# An antibody Fv on the strands and helices of an integrase

The binder covers a patch of Sporosarcina integrase where strands and loops lie beside helices, exposing both hydrophobic and charged side chains. The target sequence may represent just one domain of the protein.

Target: MNDRSQTDVLGIIRETMAAVSMELQIIESATGVNMMYDFIDHCILVDAERLHEARLEMEEPIELADYVRALTLHELGHALDRKALLASLPKTREIIELKREHTWDELSASMEWMKKLVDENDRDYVFEQTAWTNAARMNNMCRLVDKNCLSKMERHGLKTYEQVFLEDRIVYDGLAAAESAVAD

Starting antibody Fv: VH: EVQLVQSGAEVKKPGESLKISCKGSGYTFTDYSIGWVRQMPGKGLEWMGVIDPDDSKTRYSPSFQGQVTISADKSISTAYLQWSSLKASDTAMYYCARDSPIIRRGLTVYDLDVWGKGTTVTVSS VL: QSVLTQPPSASGTPGQRVTISCSGSSSNSVAYSFYWYQQLPGTAPKLFIYRNFLRASGVPDRFSGSKSGTSASLAISGLRSEDEADYYCAAYDRTSEGWVFGTGTKVTVL

Folding the sequences together gives this model.
Amino acid sequence: MNDRSQTDVLGIIRETMAAVSMELQIIESATGVNMMYDFIDHCILVDAERLHEARLEMEEPIELADYVRALTLHELGHALDRKALLASLPKTREIIELKREHTWDELSASMEWMKKLVDENDRDYVFEQTAWTNAARMNNMCRLVDKNCLSKMERHGLKTYEQVFLEDRIVYDGLAAAESAVAD
Amino acid sequence: EVQLVQSGAEVKKPGESLKISCKGSGYTFTDYSIGWVRQMPGKGLEWMGVIDPDDSKTRYSPSFQGQVTISADKSISTAYLQWSSLKASDTAMYYCARDSPIIRRGLTVYDLDVWGKGTTVTVSS
Amino acid sequence: QSVLTQPPSASGTPGQRVTISCSGSSSNSVAYSFYWYQQLPGTAPKLFIYRNFLRASGVPDRFSGSKSGTSASLAISGLRSEDEADYYCAAYDRTSEGWVFGTGTKVTVL
């Protein structure tokens, strides 16, 4: 990433944080995710290269400054939910270890394990919805981005999670249907 | 079971080349990175570097940059650590370890969760 | 620079609590993510604690980790003879995207 691109993105993030009085530490890291709130260390991770790529992958790309402002508000929306995120950590730890100990072939053949994955996906989706709600509330107070821009960002962001839910849900529903047919 | 099986002990002279191996099994090899860790006799652990076997992208600790080559052959689920010219100071135990990154909603985890048993390398005249 | 300092040894009697410190030198307190490894004599290290305080699978709950600033701590409560080992802290530096290991602590059960 060249210095000019980095300066533009980081500057916009800091200005957005200041505007809502939520100034978190920022770490540039090649996570492969455009922007991420880390609820354990209470910080923002930024992958500027991925951020530029992800913006252009939108059906109708949003102007860079508004894109970064909306993403920042979304991650700060997660920060407002930090207590709930920390409380969910025992369930998340269980999923992490399940995925480490098994291949996908093993996971996708177990109704019990697939239910745990689907339940975690459902929790993730609720956290995403809440983060966007929090972002909209902050934006209503501070008027940092156009409401239509924020709505487009929310729809785009939630679509990715819906795709993951659909795939895992289909596998689980298939196992559950097979179990019911045997019981009948 | 997830396993990393390392090649056997090596006894070499200074100036010789060496390539040691680490074969992964029980998991999808290209889904995880492989890191290398040195332990000199009676000393602690030193991270040397890491490879993503899917695209062969490597990162090295500054202390080891230019001193070793890390590579992988994903077709046989194997990572390698290689010296073009060994020094007596290369005498050590060398471990490979699986780097199990998890990046998801609000959480990144990087850990060296599975380790090989190690390859002893002895370099002496 | 990238040095994690641990006391060279720690000891206790069965049932006691032992703590091991791990001090980093980074100026950015959130750059490090702390891990702990146990190494029994003649064996490879084994992951015990990840992300500052999460226990790896199969690790007894008498092992706990914590982070304060650029420092980390491992506590072993209810010390048992099987806990006699070398313990290494490690940090994943998210900005340099690399690992740093601590100097190691030999725990002796008296």

All structures here are computed, and every effect on binding is a judgment from a prediction model's score for the interface, not a measurement. Numbering runs sequentially along each chain. Binder residues are labelled heavy-chain or light-chain, and all others belong to the target. Each trial modifies the current lead, initially the starting design, and is compared with it.

## The light-chain loops and heavy-chain CDR3

Q: Light-chain Phe53 rests against target Ile40 and Leu89. What does isoleucine do in its place?

A: Predicted affinity is about the same, so the current lead stays. Isoleucine only grazes Leu89, but light-chain Tyr50 and Ser57 gain contact with Ile96 and Glu97 respectively, which may compensate.

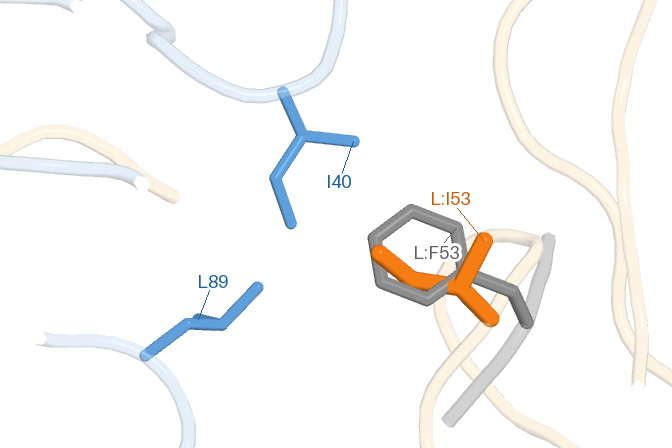
Isoleucine in place of light-chain Phe53 near Ile40 and Leu89, with the old side chain gray, the new one orange and target residues blue. Throughout, dashed lines are the polar contacts of just the one model drawn; a bond that most other predictions lack is treated as absent in the text.

Q: What about isoleucine in place of light-chain Thr95, which brushes Ile27 and Glu28?

A: The score is level, and the swap is dropped. Isoleucine makes the same glancing contacts, so its greasier surface probably goes unused.

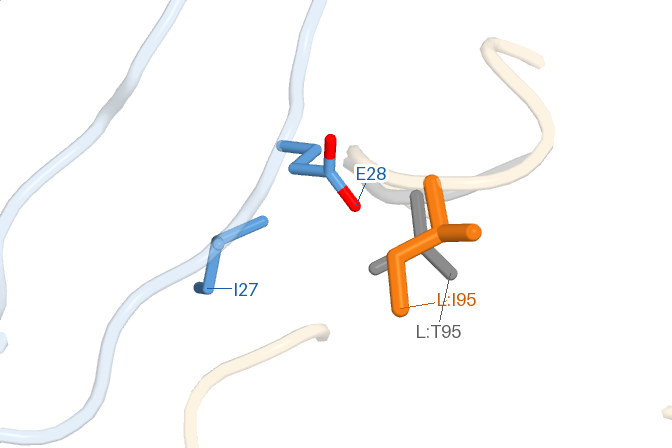
Isoleucine in place of light-chain Thr95, beside Ile27 and Glu28.

Q: Heavy-chain Ile102 lies against Ile96. Light-chain Tyr50 and Ala56 skim Arg93 and Glu97, and the tyrosine also skims Arg100. What happens with glutamine in place of the isoleucine and aspartate at both light-chain positions?

A: Predicted affinity is far lower, and all three swaps are discarded. Glutamine finds no stable partner. Both aspartates form salt bridges with Arg93, but light-chain Asp56 sits near the like-charged Glu97. Light-chain Ser33 gains a hydrogen bond to Asp41, while light-chain Phe53 leaves Leu89 and light-chain Arg55 loses its backbone bond to Arg93. Lost hydrophobic packing and charge repulsion may outweigh the gains, though no single swap can be blamed.

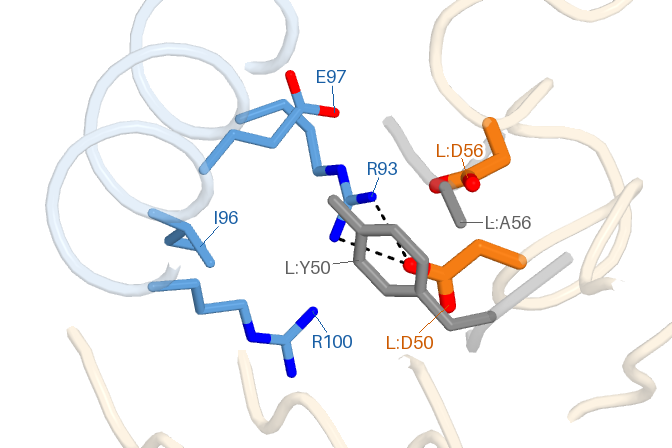
Aspartates in place of light-chain Tyr50 and Ala56, near Arg93, Ile96, Glu97 and Arg100.

Q: Light-chain Ser29 has no lasting target contact. How does alanine fare in its place?

A: Predicted affinity holds steady, and serine stays. Alanine also stays clear of the target, so the hydroxyl seems unimportant here.

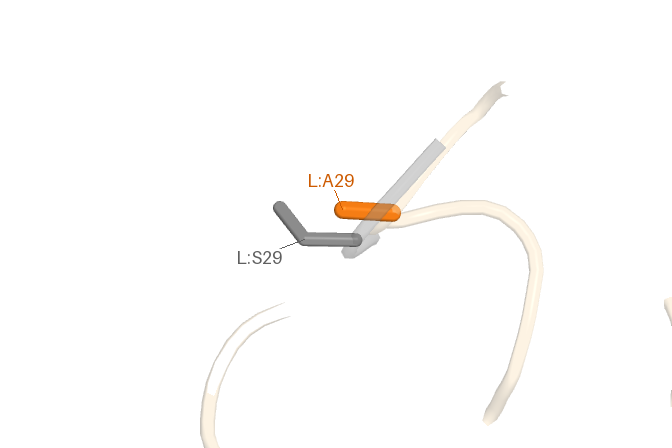
Alanine in place of light-chain Ser29, with no target residue close enough to draw.

Q: Heavy-chain Gly106 hydrogen-bonds to Phe39, backbone to backbone. What follows from aspartate in its place?

A: The two designs are comparable by the score, and glycine remains. Aspartate leans on Phe39 but approaches the negative Asp124, so added packing and repulsion may cancel.

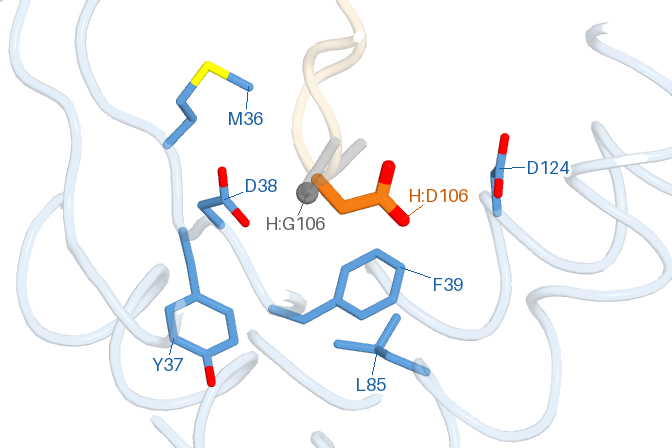
Aspartate in place of heavy-chain Gly106, near Phe39, Leu85 and Asp124.

Q: Heavy-chain Arg98 grazes Arg100, light-chain Asn28 has no steady partner, and light-chain Ser57 brushes Glu97 and Glu101. What if threonine, proline and threonine take their respective places?

A: This design is far inferior by the score and is set aside. The first two new residues make no stable target contact, and light-chain Thr57 skims Arg93 and Glu97. Heavy-chain Val2 and Tyr32 gain packing on Arg100, and heavy-chain Leu107 on Leu89. These contacts do not explain the drop; altered loop shape is one possibility.

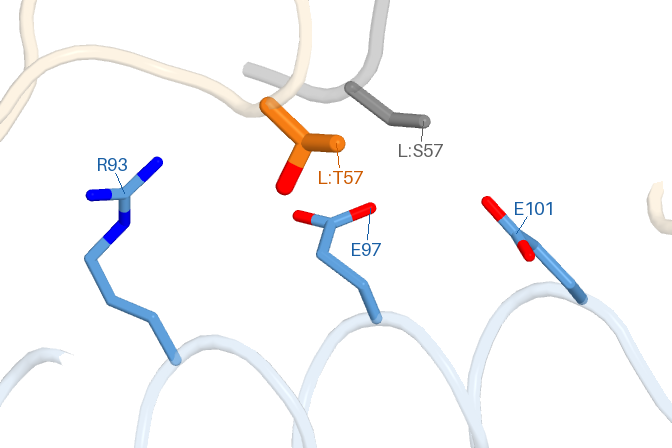
Threonine in place of light-chain Ser57, near Arg93, Glu97 and Glu101.

## The target's strands and neighboring loops

Q: How does arginine do in place of light-chain Thr95, which lightly touches Ile27 and Glu28?

A: Predicted affinity is essentially unchanged, so threonine stays. Arginine skims Ile26, Ile27 and Glu28 without forming a salt bridge. As with isoleucine, the position seems too peripheral to matter much.

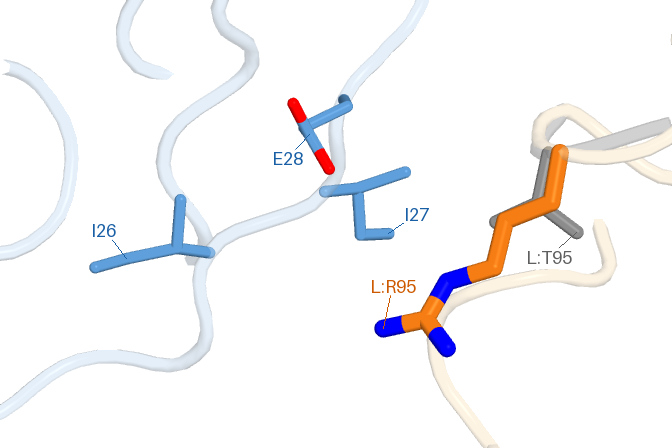
Arginine in place of light-chain Thr95, beside Ile26, Ile27 and Glu28.

Q: Light-chain Tyr32 just reaches Asp41. What comes of leucine in its place?

A: The score hardly moves, and the current lead stands. Leucine keeps that faint contact, and light-chain Ser57 settles against Glu97. The aromatic ring appears dispensable.

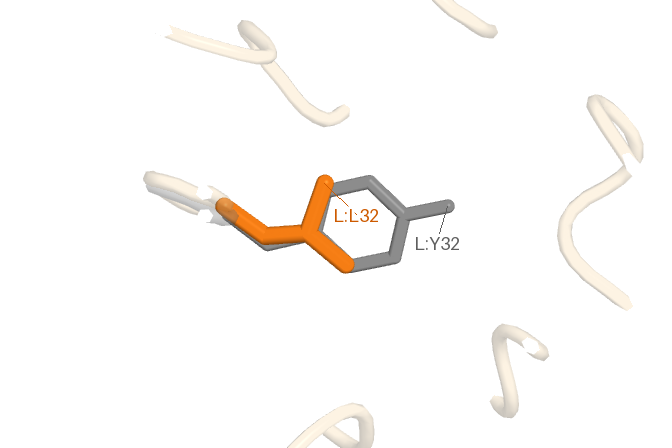
Leucine in place of light-chain Tyr32, with no target residue near enough to show.

Q: Light-chain Arg94 forms salt bridges with Asp38 and Asp41, lies against Ile27 and Leu45, and makes a backbone hydrogen bond to Ser29. Light-chain Glu97 touches Ala30 and bonds to its backbone, while heavy-chain Asp52 has no regular target contact. What happens with tyrosine, serine and tyrosine in their respective places?

A: Predicted affinity is about equal, and the swaps are not kept. Light-chain Tyr94 packs only on target Ser29, and the other two new residues have no stable partner. The contacts do not explain this tolerance, although light-chain Arg51, which also pairs with both aspartates in the starting design, may provide enough positive charge.

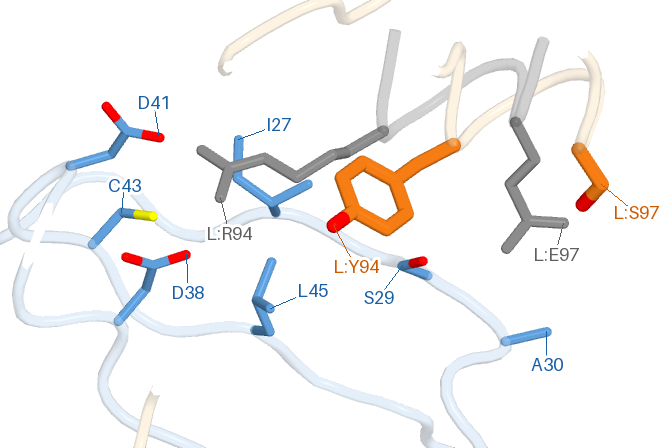
Tyrosine and serine in place of light-chain Arg94 and Glu97, near Ser29, Ala30, Asp38 and Asp41.

Q: Light-chain Asn52 hydrogen-bonds to Asp41. What does glutamate do in its place?

A: Predicted affinity is higher, and this design becomes the current lead. Glutamate gives up the bond and puts negative charge near Asp41, so local chemistry does not account for the gain. Light-chain Tyr50, however, now packs on Ile96 and Glu97, suggesting that the binder sits more snugly against that helix.

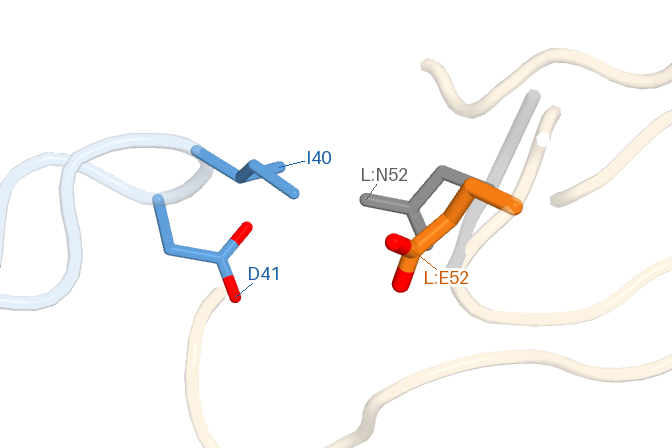
Glutamate in place of light-chain Asn52, beside Ile40 and Asp41.

Q: Light-chain Val30 nestles against Gln25, Ile27, Asp41 and Cys43. What about alanine in its place?

A: The designs are level by the score, and valine stays. Alanine retains only Gln25 and Ile27, and light-chain Arg94 loses Leu45. Close packing at this edge apparently contributes little.

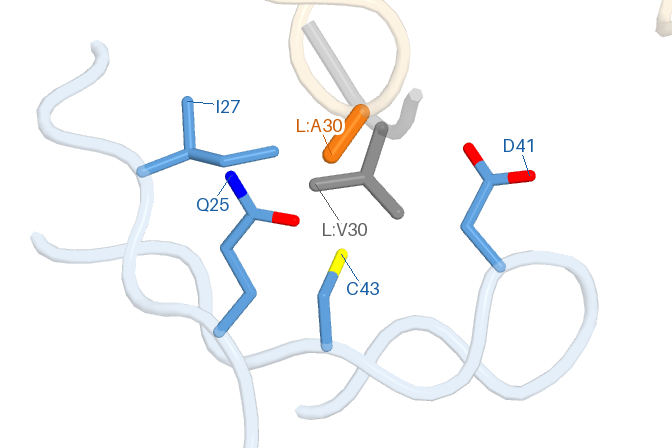
Alanine in place of light-chain Val30, near Gln25, Ile27, Asp41 and Cys43.

Q: In the current lead, light-chain Ser29 brushes Gln25. How does alanine fare in its place in this setting?

A: Predicted affinity is again similar, so serine remains. Alanine loses the light touch, and heavy-chain Arg105 loses its packing and salt bridge with Glu128. Neither interaction seems essential.

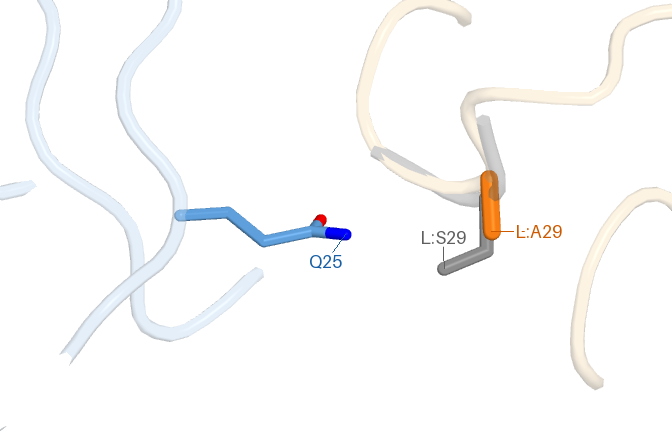
Alanine in place of light-chain Ser29, near Gln25.

## The target's helices and the Phe39 loop

Q: Light-chain Arg55 makes a backbone hydrogen bond to Arg93. What does valine do in its place?

A: The score shows no real difference, and the swap is dropped. Valine keeps the bond, although light-chain Leu54 slips off Arg93. A main-chain interaction probably explains why such different side chains serve equally.

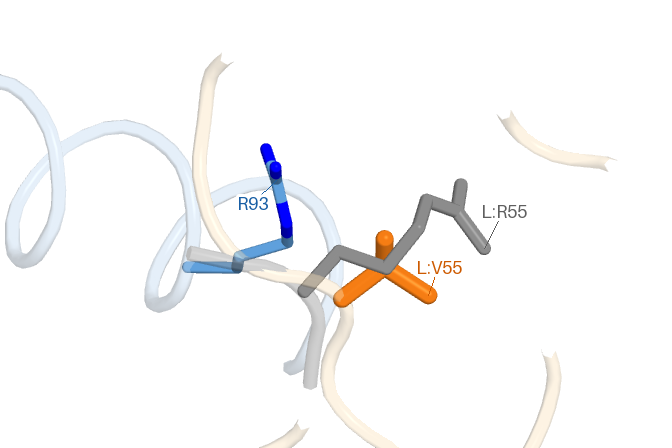
Valine in place of light-chain Arg55, beside Arg93.

Q: Heavy-chain Ser100 grazes Arg100. Light-chain Tyr50 lies against Ile96, Glu97 and Arg100 and hydrogen-bonds to Glu97, while light-chain Leu54 rests on Leu89 and Arg93. What happens with proline, phenylalanine and isoleucine in their respective places?

A: Predicted affinity stays about where it is, as does the current lead. Proline packs on Arg100 and isoleucine keeps leucine's contacts, but phenylalanine merely brushes Arg93. Heavy-chain Arg98 bonds to the backbone of Arg100, heavy-chain Asp113 forms a salt bridge with its side chain, and heavy-chain Arg105 loses Glu128. Gains and losses may balance.

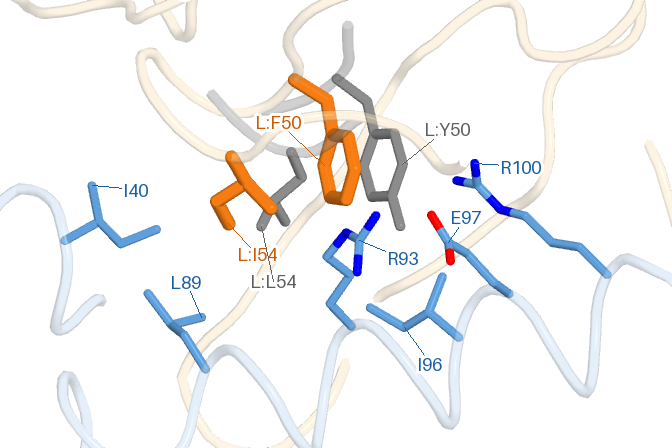
Phenylalanine and isoleucine in place of light-chain Tyr50 and Leu54, near Leu89, Arg93, Ile96, Glu97 and Arg100.

Q: Heavy-chain Gly106 bonds to the Phe39 backbone, heavy-chain Tyr110 skims Thr31, and light-chain Val30 contacts Gln25, Ile27, Asp41 and Cys43. What if tyrosine, asparagine and lysine take their respective places?

A: The result is on a par by the score and is not carried forward. The new tyrosine lies against Phe39 and Leu85 and hydrogen-bonds to Asp124. Asparagine has no steady partner, and lysine keeps only Gln25. Heavy-chain Arg105 leaves His78, and light-chain Arg94 leaves Leu45. There seems to be room for the ring, with any benefit perhaps offset elsewhere.

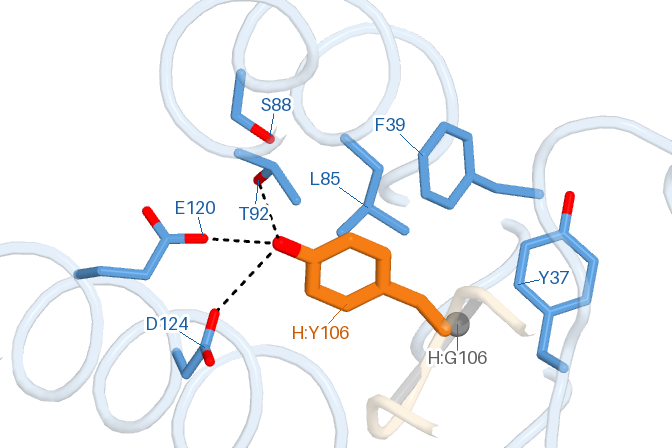
Tyrosine in place of heavy-chain Gly106, near Phe39, Leu85 and Asp124.

Q: Heavy-chain Ser33 has no lasting target contact, heavy-chain Ser100 grazes Arg100, and light-chain Leu54 rests on Leu89 and Arg93. What follows from glycine, phenylalanine and isoleucine in their respective places?

A: This design is superior by the score and becomes the current lead, with all three swaps. Glycine stays clear of the target, isoleucine keeps leucine's contacts, and phenylalanine lies against Lys99 and Arg100, whose long, positive side chains suit an aromatic ring. Heavy-chain Arg98 and Asp113 engage Arg100, as they do in the proline trial, which shows no net gain. The ring is therefore a plausible contributor, but it is not tested alone.

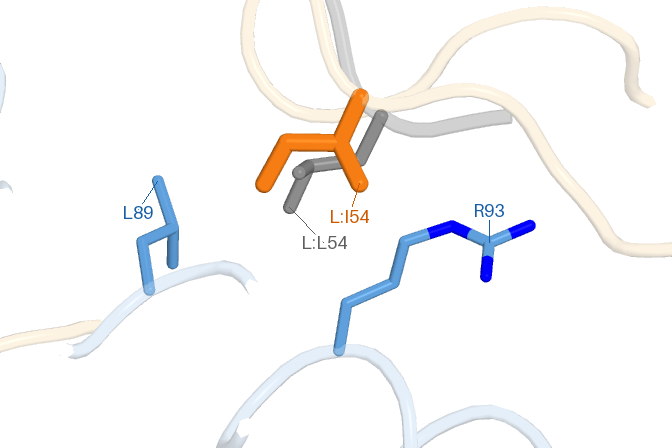
Isoleucine in place of light-chain Leu54, against Leu89 and Arg93.

Q: Heavy-chain Gly106 bonds to the Phe39 backbone, light-chain Phe53 covers Ile40 and Leu89, and light-chain Thr95 brushes Ile27 and Glu28. How do leucine, valine and glutamine fare in their respective places?

A: Predicted affinity is lower, and the swaps are discarded. Leucine packs on Tyr37, Phe39 and His78, and glutamine on Ile27, but valine has no stable target contact. Heavy-chain Arg104 loses a hydrogen bond to Thr92, and light-chain Arg94 loses Leu45. Valine may be too short, or leucine may nudge its loop aside. Both positions tolerate other swaps, so the cause remains uncertain.

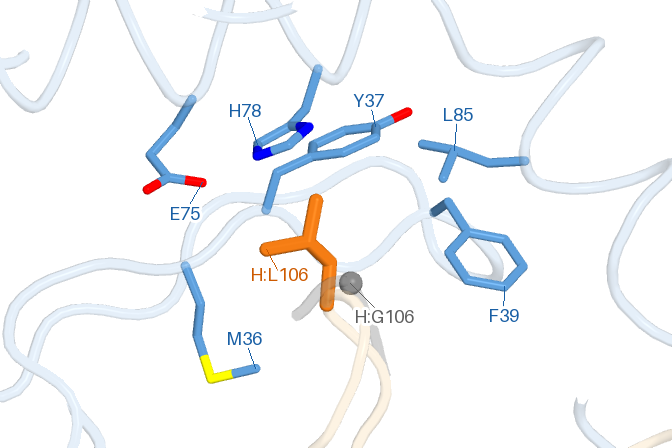
Leucine in place of heavy-chain Gly106, near Tyr37, Phe39 and His78.

## The whole interface

The best design is far superior to the start by the score, and its interface is predicted with confidence. It carries glutamate in place of light-chain Asn52, isoleucine in place of light-chain Leu54, glycine in place of heavy-chain Ser33 and phenylalanine in place of heavy-chain Ser100.

Final design: VH: EVQLVQSGAEVKKPGESLKISCKGSGYTFTDYGIGWVRQMPGKGLEWMGVIDPDDSKTRYSPSFQGQVTISADKSISTAYLQWSSLKASDTAMYYCARDFPIIRRGLTVYDLDVWGKGTTVTVSS VL: QSVLTQPPSASGTPGQRVTISCSGSSSNSVAYSFYWYQQLPGTAPKLFIYREFIRASGVPDRFSGSKSGTSASLAISGLRSEDEADYYCAAYDRTSEGWVFGTGTKVTVL

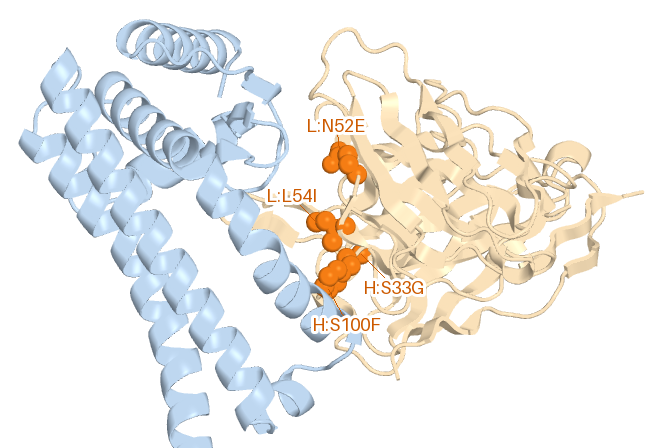
The final complex, with the target pale blue, the binder pale orange and side chains that differ from the start shown as orange spheres.

The predictions favor a binder that covers the target's hydrophobic patches while pairing with the surrounding charges. Heavy-chain Leu107 covers Phe39 and Ile40, light-chain Phe53 and Ile54 share Leu89, and heavy-chain Ile102 and light-chain Tyr50 meet Ile96. An aromatic ring at heavy-chain position 100 appears to suit Lys99 and Arg100, with heavy-chain Asp111 and Asp113 countering the arginine's charge.

On the acidic side, heavy-chain Arg104 pairs with Glu120 and Asp124, and heavy-chain Arg105 with Asp124, while light-chain Arg51 and Lys67 serve the Asp38 and Asp41 patch. These residues persist throughout but are never tested by a swap. Glutamate at light-chain position 52 is the only swap favored on its own, probably through an indirect effect. Light-chain positions 29, 30, 32, 55 and 95 look permissive.

The predictions argue against combining a polar residue at heavy-chain position 102 with aspartates facing Arg93 and Glu97. They also disfavor changing heavy-chain Arg98 together with light-chain Asn28 and Ser57, and the combination that shortens light-chain Phe53 to valine while putting leucine at heavy-chain position 106. Each warning applies to a group of swaps, and each is a reminder that new contacts alone do not ensure higher predicted affinity.